# Side-chain requirements for a minibinder against a Desulfovibrionaceae redox protein

A surface that sets clustered positive charge beside exposed nonpolar side chains poses a double problem: a binder must complement the charges and cover the nonpolar patch without stranding polar groups away from water. The target here, a Desulfovibrionaceae redox protein annotated as a regulator of disulfide bond formation, presented such a site, largely helical and rich in arginine. All structures and binding outcomes described below were computed predictions, and none was measured experimentally.

Target sequence: MMQCRGLSTPLQVAFGNGQFTGVCDATPDKGGAGQGFRPHELLEAALGSCLVMVMTKFAASHGIPLAGVAVTVTLDRSDPETAAYACAITLEGDLTDDDRRRILRAARSCPVRRTLGCKAVVTDALA

Starting 64-residue minibinder: MSELERLKIIDNPLEARLDYLDRRVARDAGDGSKAGEVAELRAEIRDLEGEFEAVMLAIFTMEL

The two are predicted to dock like this:
């Protein structure tokens, strides 16, 4: 469960789960101070983090010598009917083409990737 | 036996078959006389990928 609370600085928002915290803000051209993540960057981070985790766990479980993995995620909303996530993946290590193919195939089963492909249902209630 | 161990036991033969089929396609895809055989191999890959993705999703969901 994530709690999000407006801070005294306009458009700054603290978010946390009771153990960890972070800050969102708007960019200066949107009236913010630029001192935190944009909300869409949290969607990018969720997908990228899950991809790194599943590829790391898969490689470890299969004895694949993955020395490093990085993912850059860009969310494109220029078409209002599409949320396009572009993922750029770097795999480091003494990896064969078969190793790379196996890792990328497993990454298709990332739970966050599955969640972002579902129809989103949002309900509102005053607490 | 844990559910995670059961899922990994189911997964092992799926991965082995997919790896074999991938190698068969890589070997034969440039040979036009085998185009029919390659099309059948690719169809089997698509079917197995669906099953593999479901099993791996269950594994990752339990691990994350």
């Amino acid at each position: 469960m994530m709690q999000c609370r407006g801070l005294s600085t306009p458009l700054q928002v603290a978010f946390g789960n009771g153990q960890f915290t972070g800050v969102c803000d708007a960019t200066p051209d949107k009236g913010g101070a630029g001192q935190g993540f944009r909300p869409h960057e949290l969607l990018e981070a969720a997908l990228g983090s899950c991809l790194v985790m599943v590829m790391t766990k898969f490689a470890a479980s299969h004895g694949i010598p993955l020395a490093g993995v990085a993912v850059t995620v860009t969310l494109d909303r220029s078409d209002p009917e599409t949320a396009a996530y572009a993922c750029a993946i770097t795999l480091e290590g003494d990896l064969t083409d078969d190793d790379r193919r196996r890792i990328l195939r497993a990454a298709r089963s990332c739970p966050v990737r599955r969640t972002l492909g579902c129809k989103a249902v949002v309900t509102d209630a005053l607490a | 036996m844990s559910e995670l161990e059961r899922l990994k036991i189911i997964d092992n033969p799926l991965e082995a078959r997919l790896d074999y089929l991938d190698r068969r396609v890589a070997r034969d895809a440039g040979d036009g006389s085998k185009a029919g055989e390659v099309a059948e191999l690719r169809a089997e890959i698509r079917d197995l990928e669906g099953e593999f993705e479901a099993v791996m999703l269950a594994i990752f969901t339990m691990e994350l």

In the starting model, binder helix 1 faced target Phe58, His62, Arg101, Arg102 and Arg105. Binder helix 2 ran from target Arg105 and Arg108 toward Val54, Lys57 and Pro111. Each variant carried one substitution and was compared with the reference, the best design up to that point.

## Helix 1 near target Arg102 and His62

D19Y replaced binder Asp19, which formed salt bridges with target Arg101 and Arg102. With this substitution, the modelled complex seemed about as tightly bound as the starting design, which remained the reference. Tyr19 lay against target Asp98 and Arg102, so new packing may have offset the lost charge pairs.

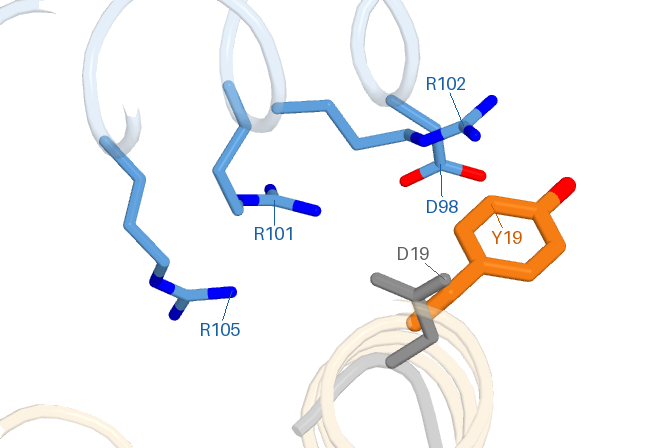
D19Y, with the old side chain in gray, the new one in orange, and target Asp98, Arg101, Arg102 and Arg105 in blue. In every panel, a dashed line is a polar contact in that particular model; the text follows the consensus of the predictions, so the two can differ.

N12H altered binder Asn12, which had no persistent contact with the target. It yielded a binder predicted to grip more firmly, and was carried forward. His12 rested against target His62, whose hydrogen bond passed from binder Glu15 to Asp11. The imidazole ring probably extended the interface at its edge, although the salt bridge from binder Asp19 to target Arg102 was lost.

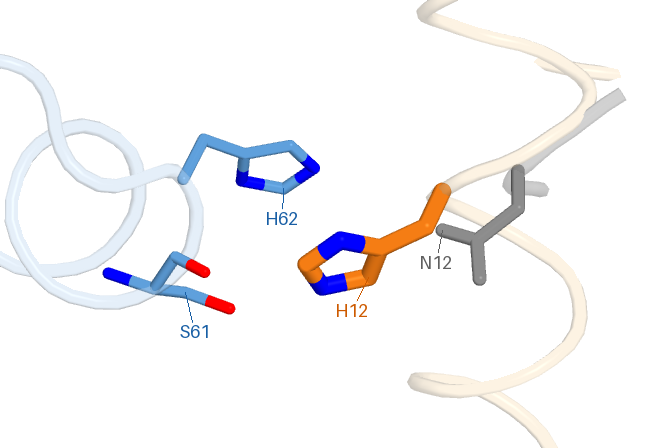
N12H beside target Ser61 and His62.

## The surroundings of target Phe58 and the binder's C-terminus

M56L changed binder Met56, a helix 2 residue that lay against target Phe58. Here the substitution kept predicted binding roughly steady, and methionine was retained. Leu56 still reached target Phe58 and also met Ala106 and Ser109. A nonpolar side chain of similar size apparently did the same job, with no evident benefit from the added contacts.

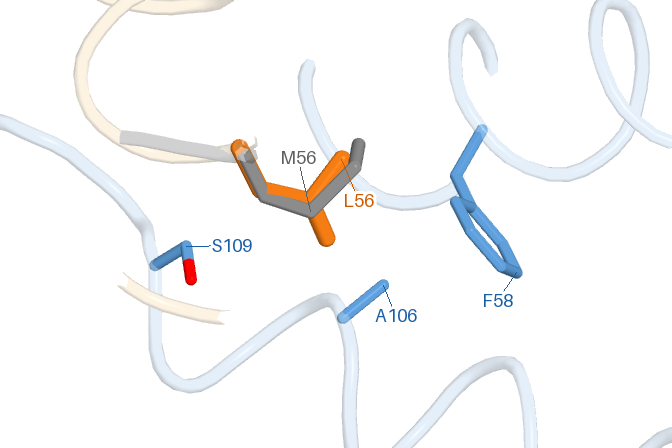
M56L with target Phe58, Ala106 and Ser109.

L64H replaced the binder's terminal Leu64, which touched target Met53 and Lys57. With histidine there, engagement was predicted to be impaired, and the variant was set aside. His64 found no lasting partner. The more polar ring was presumably a poorer match than leucine for a methionine and the aliphatic stem of a lysine.

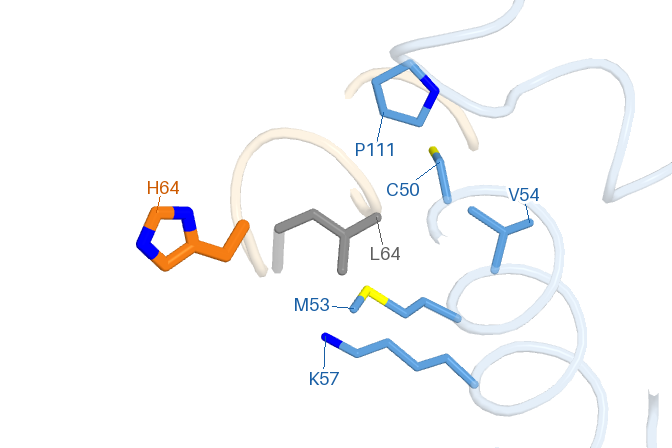
L64H near target Met53, Val54, Lys57 and Pro111.

E15W concerned binder Glu15 in helix 1, which sat against target Phe58, His62 and Arg102 and formed a salt bridge with that arginine. The substitution hurt predicted binding severely. Trp15 kept only packing against target Arg102, and binder His12 lost its packing with target His62. The indole removed a complementary charge and was probably too bulky for this position.

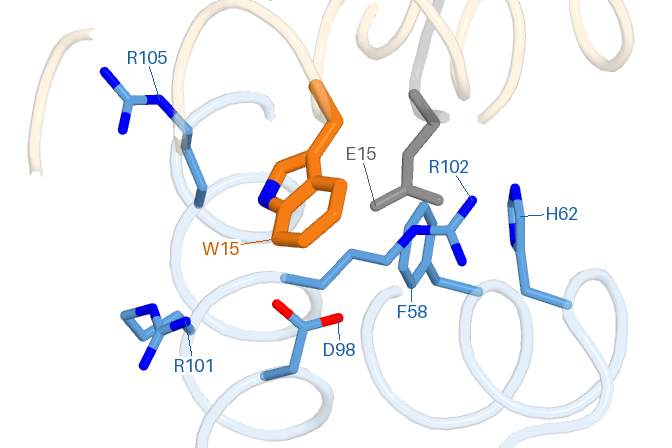
E15W among target Phe58, His62, Arg102 and neighbouring residues.

F52G removed the ring of binder Phe52, which extended from helix 2 to target Phe58, Arg105 and Ala106. With glycine, the computed complex seemed more loosely bound, so phenylalanine stayed. Gly52 made no stable target contact, and binder Glu15 also parted from target Phe58. Loss of buried surface was the likely cause, perhaps compounded by the low helix propensity of glycine.

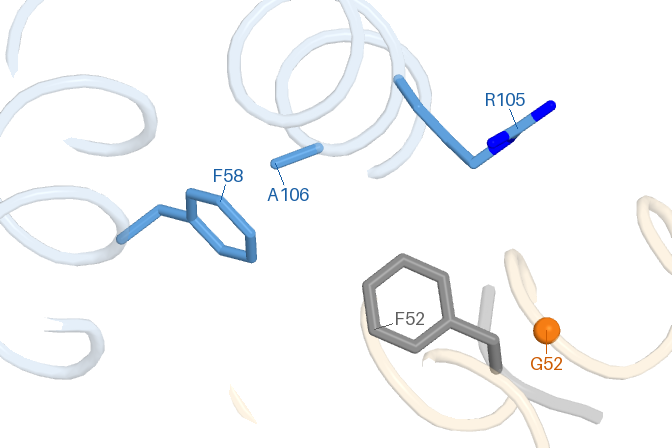
F52G opposite target Phe58, Arg105 and Ala106.

## The target helix from Asp98 to Ser109

A26D placed a carboxylate in helix 1 at binder Ala26, which had made no sustained target contact. The resulting binder was predicted to hold the target more firmly than the reference. Asp26 formed a salt bridge with target Arg101 while the other contacts were unchanged, suggesting that the added charge pair was responsible. The design with N12H and A26D became the reference.

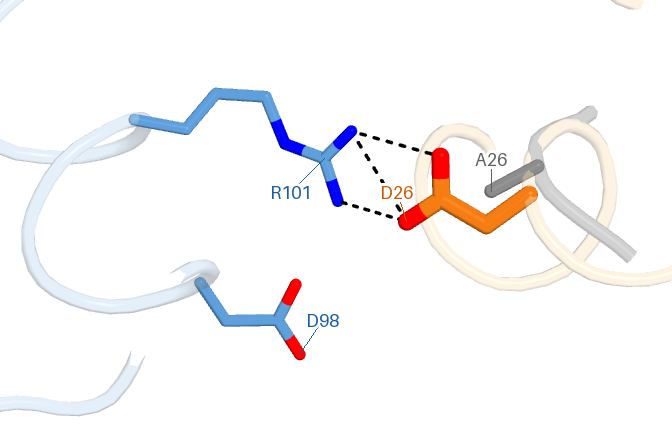
A26D with target Asp98 and Arg101.

M56S put a small polar residue in place of binder Met56, the neighbour of target Phe58. Here the substitution lowered predicted binding. Ser56 only grazed target Ser109, and neither it nor binder Phe52 contacted target Phe58. Serine probably offered too little nonpolar surface to cover the ring.

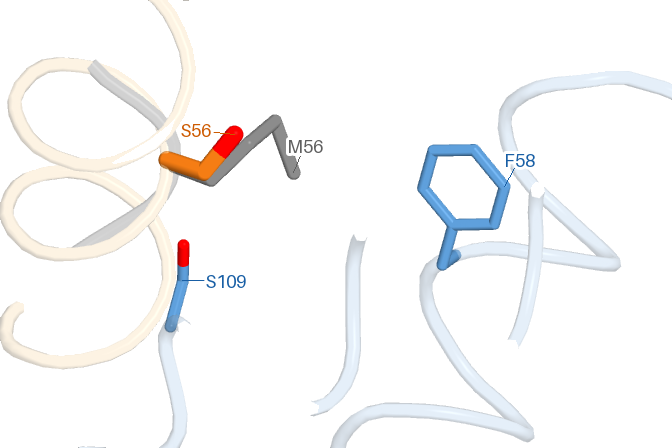
M56S with target Phe58 and Ser109.

M56T exchanged the same methionine, again resting on target Phe58, for a β-branched residue. Engagement was expected to be impaired when the binder took on threonine, and Met56 was kept. Thr56 formed a hydrogen bond with target Ser109 but did not reach Phe58. Together, the leucine, serine and threonine variants suggested that this position needed nonpolar bulk, for which a hydrogen bond did not compensate.

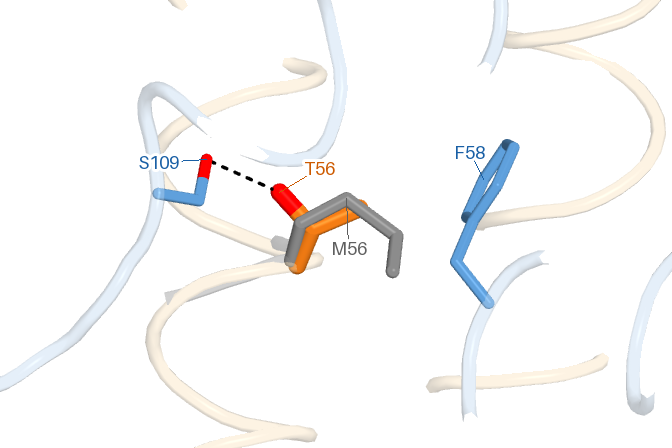
M56T with target Phe58 and Ser109.

E53W involved binder Glu53 in helix 2, which lay along target Arg108, formed a salt bridge with it, and shared a backbone hydrogen bond with target Ser109. It greatly harmed predicted binding. The variant could not be placed reliably on the target, so its contacts were unknown. Lost charge pairing and steric crowding were both plausible causes.

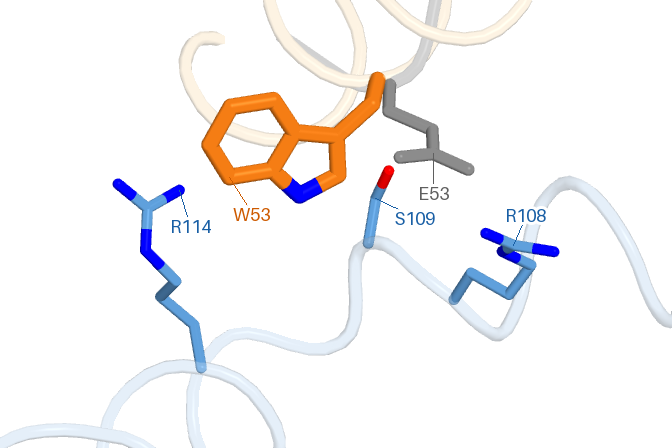
E53W laid onto the earlier design's pose, with target Arg108, Ser109 and Arg114.

D22Y replaced binder Asp22 in helix 1, which rested against target Arg101 and paired with the charges of both Arg101 and Arg105. With tyrosine, the modelled complex seemed less tightly bound. Tyr22 still touched target Arg101, but both salt bridges disappeared, as did the one from binder Asp26 to target Arg101. Binder Asp19 took up both arginines, apparently without making good the loss, and the reference stood.

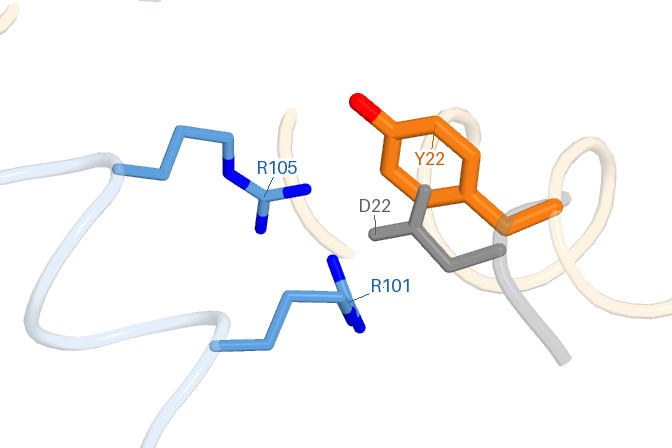
D22Y beside target Arg101 and Arg105.

## The surface around target Pro111

F60Y added a hydroxyl to binder Phe60, whose ring projected from helix 2 onto target Val54, Ser109 and Pro111. It yielded a binder expected to grip about as firmly as the reference, and was not adopted. Tyr60 kept the same partners, implying that the ring provided the useful contact and the hydroxyl was merely accommodated.

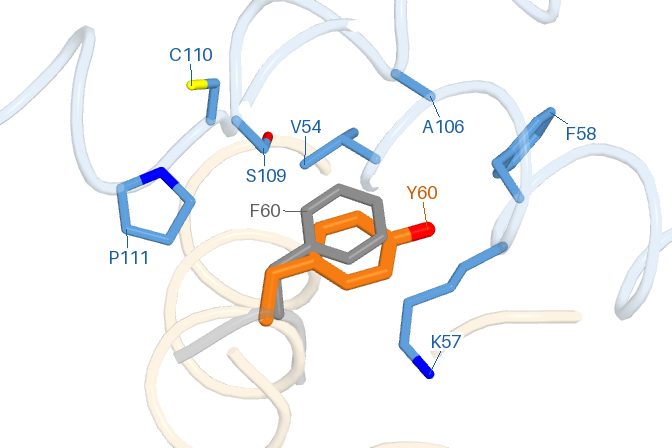
F60Y among target Val54, Phe58, Ser109, Pro111 and nearby residues.

L57F enlarged binder Leu57, which met target Ser109, Pro111 and Arg114 one helical turn away. Here computed binding held about steady, and leucine was retained. Phe57 contacted the same residues, so the position appeared to have room for a ring but nothing further to gain from one.

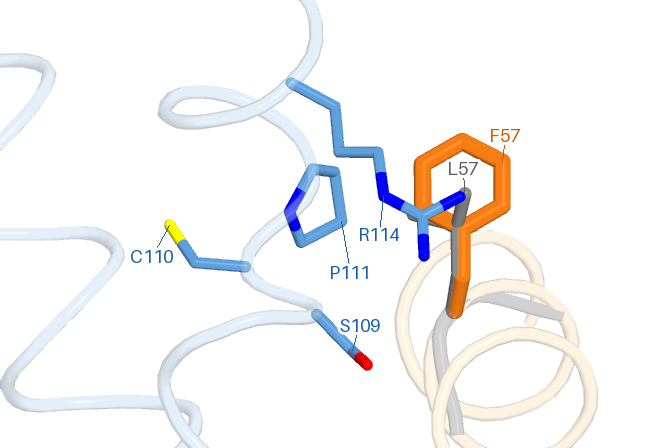
L57F with target Ser109, Cys110, Pro111 and Arg114.

## The target's arginine cluster

D22E lengthened binder Asp22, the partner of target Arg101 and Arg105, by one methylene group. With glutamate in the binder, predicted engagement was impaired. Glu22 kept both salt bridges but no longer packed against target Arg101, and binder Asp26 again lost its pairing with that arginine. Charge alone therefore seemed insufficient. Unlike glutamate or tyrosine, the short aspartate probably allowed the arginine to be shared with binder Asp26.

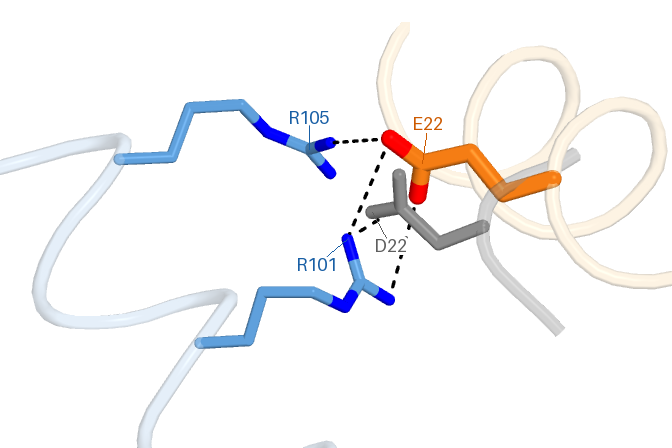
D22E beside target Arg101 and Arg105.

L18E introduced an acid in helix 1 at binder Leu18, which lay against target Arg105. It hurt predicted binding badly. No dependable bound arrangement emerged, so contacts could not explain the result. Leucine may have supported the arginine's aliphatic portion or the packing of the binder's own helices, roles poorly suited to a carboxylate that is costly to remove from water.

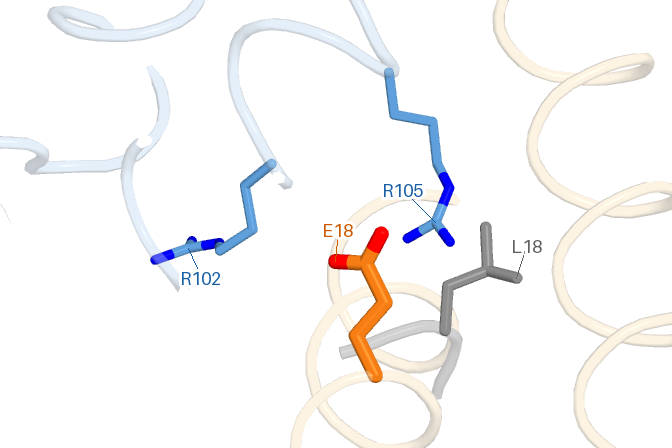
L18E superimposed on the earlier design's pose, with target Arg102 and Arg105.

E15Y replaced binder Glu15, which still touched target Phe58 and His62 and paired with Arg102. With tyrosine, the predicted complex seemed far more loosely bound, and its geometry was too uncertain for contacts to be assigned. As with tryptophan, a large neutral ring appeared to be a poor replacement for an acid here.

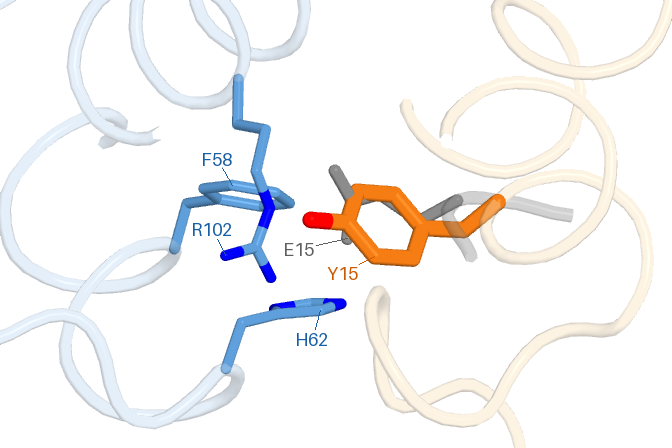
E15Y overlaid on the earlier design's pose, with target Phe58, His62 and Arg102.

I45D changed binder Ile45, a helix 2 residue that only brushed target Arg105. It gave a binder predicted to grip less firmly, leaving the reference unchanged. Asp45 made no consistent target contact. Target Arg105 lost its salt bridge with binder Glu49 and paired with binder Glu15 and Asp19, while binder Asp26 lost target Arg101. The substitution may have acted indirectly, by disturbing local packing and rearranging the charge network.

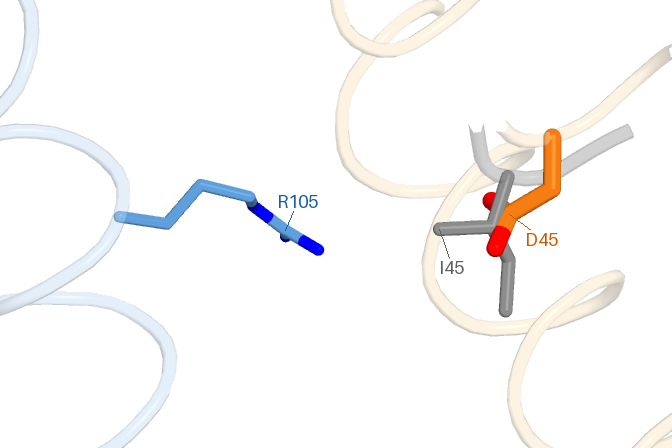
I45D near target Arg105.

E15D shortened binder Glu15, the acid set against target Phe58, His62 and Arg102. Here the substitution raised predicted binding, and the variant became the reference. Asp15 preserved the contacts with target Phe58 and His62 and the salt bridge with Arg102, giving up only its packing against that arginine. No new contact explained the gain. The shorter acid may have fitted more easily or lost less conformational freedom on binding, consistent with the poor outcomes of both aromatic residues.

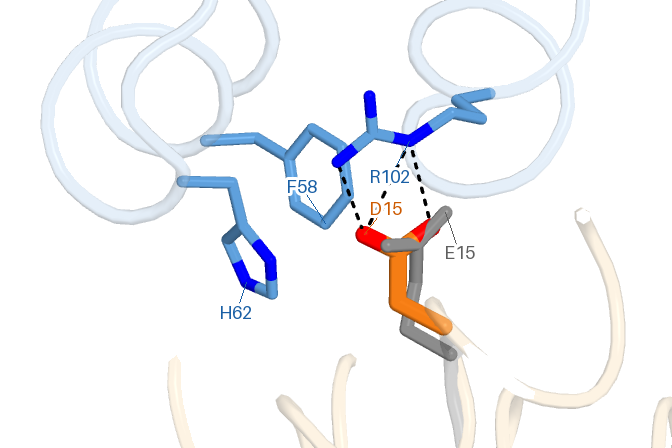
E15D with target Phe58, His62 and Arg102.

## The interface as a whole

The best design combined N12H, E15D and A26D. Its predicted binding was far better than that of the starting design, and its interface was modelled with confidence.

Final sequence: MSELERLKIIDHPLDARLDYLDRRVDRDAGDGSKAGEVAELRAEIRDLEGEFEAVMLAIFTMEL

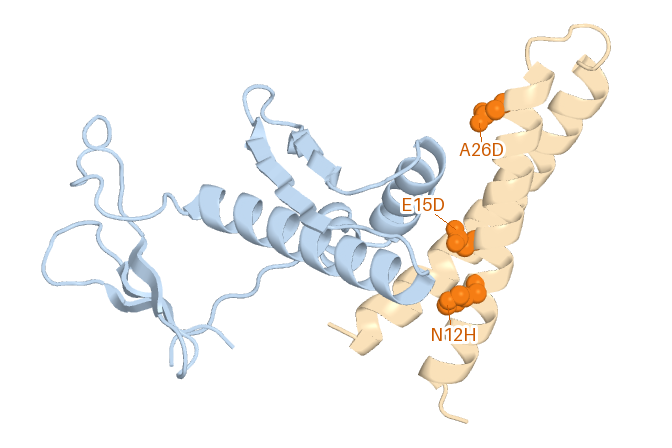
The final complex, with the target in pale blue, the binder in pale orange, and the side chains changed by N12H, E15D and A26D as orange spheres.

On the charged part of the site, the predictions favored precisely placed acids. Binder Asp15 paired with target Arg102, binder Asp22 with target Arg101 and Arg105, and binder Asp26 with target Arg101. Binder Glu53 met target Arg108, and binder Glu49, which was never varied, bridged target Arg105 and Arg108. Aspartate was preferred to glutamate at binder positions 15 and 22, whereas position 19 tolerated tyrosine. At the edge, histidine was favored over asparagine at binder position 12, beside target His62.

Elsewhere the predictions favored substantial nonpolar side chains: binder Leu18 and Phe52 against target Arg105, methionine or leucine at binder position 56 against target Phe58, and binder Leu64 against target Met53 and Lys57. Near target Pro111, binder position 57 accepted leucine or phenylalanine, and position 60 phenylalanine or tyrosine.

The predictions disfavored aromatic replacements for the binder's acids at positions 15, 22 and 53, glycine at 52, small polar residues at 56, and histidine at 64. They also disfavored acids in place of binder Leu18 or Ile45, so proximity to a target arginine was not by itself a reason to add negative charge.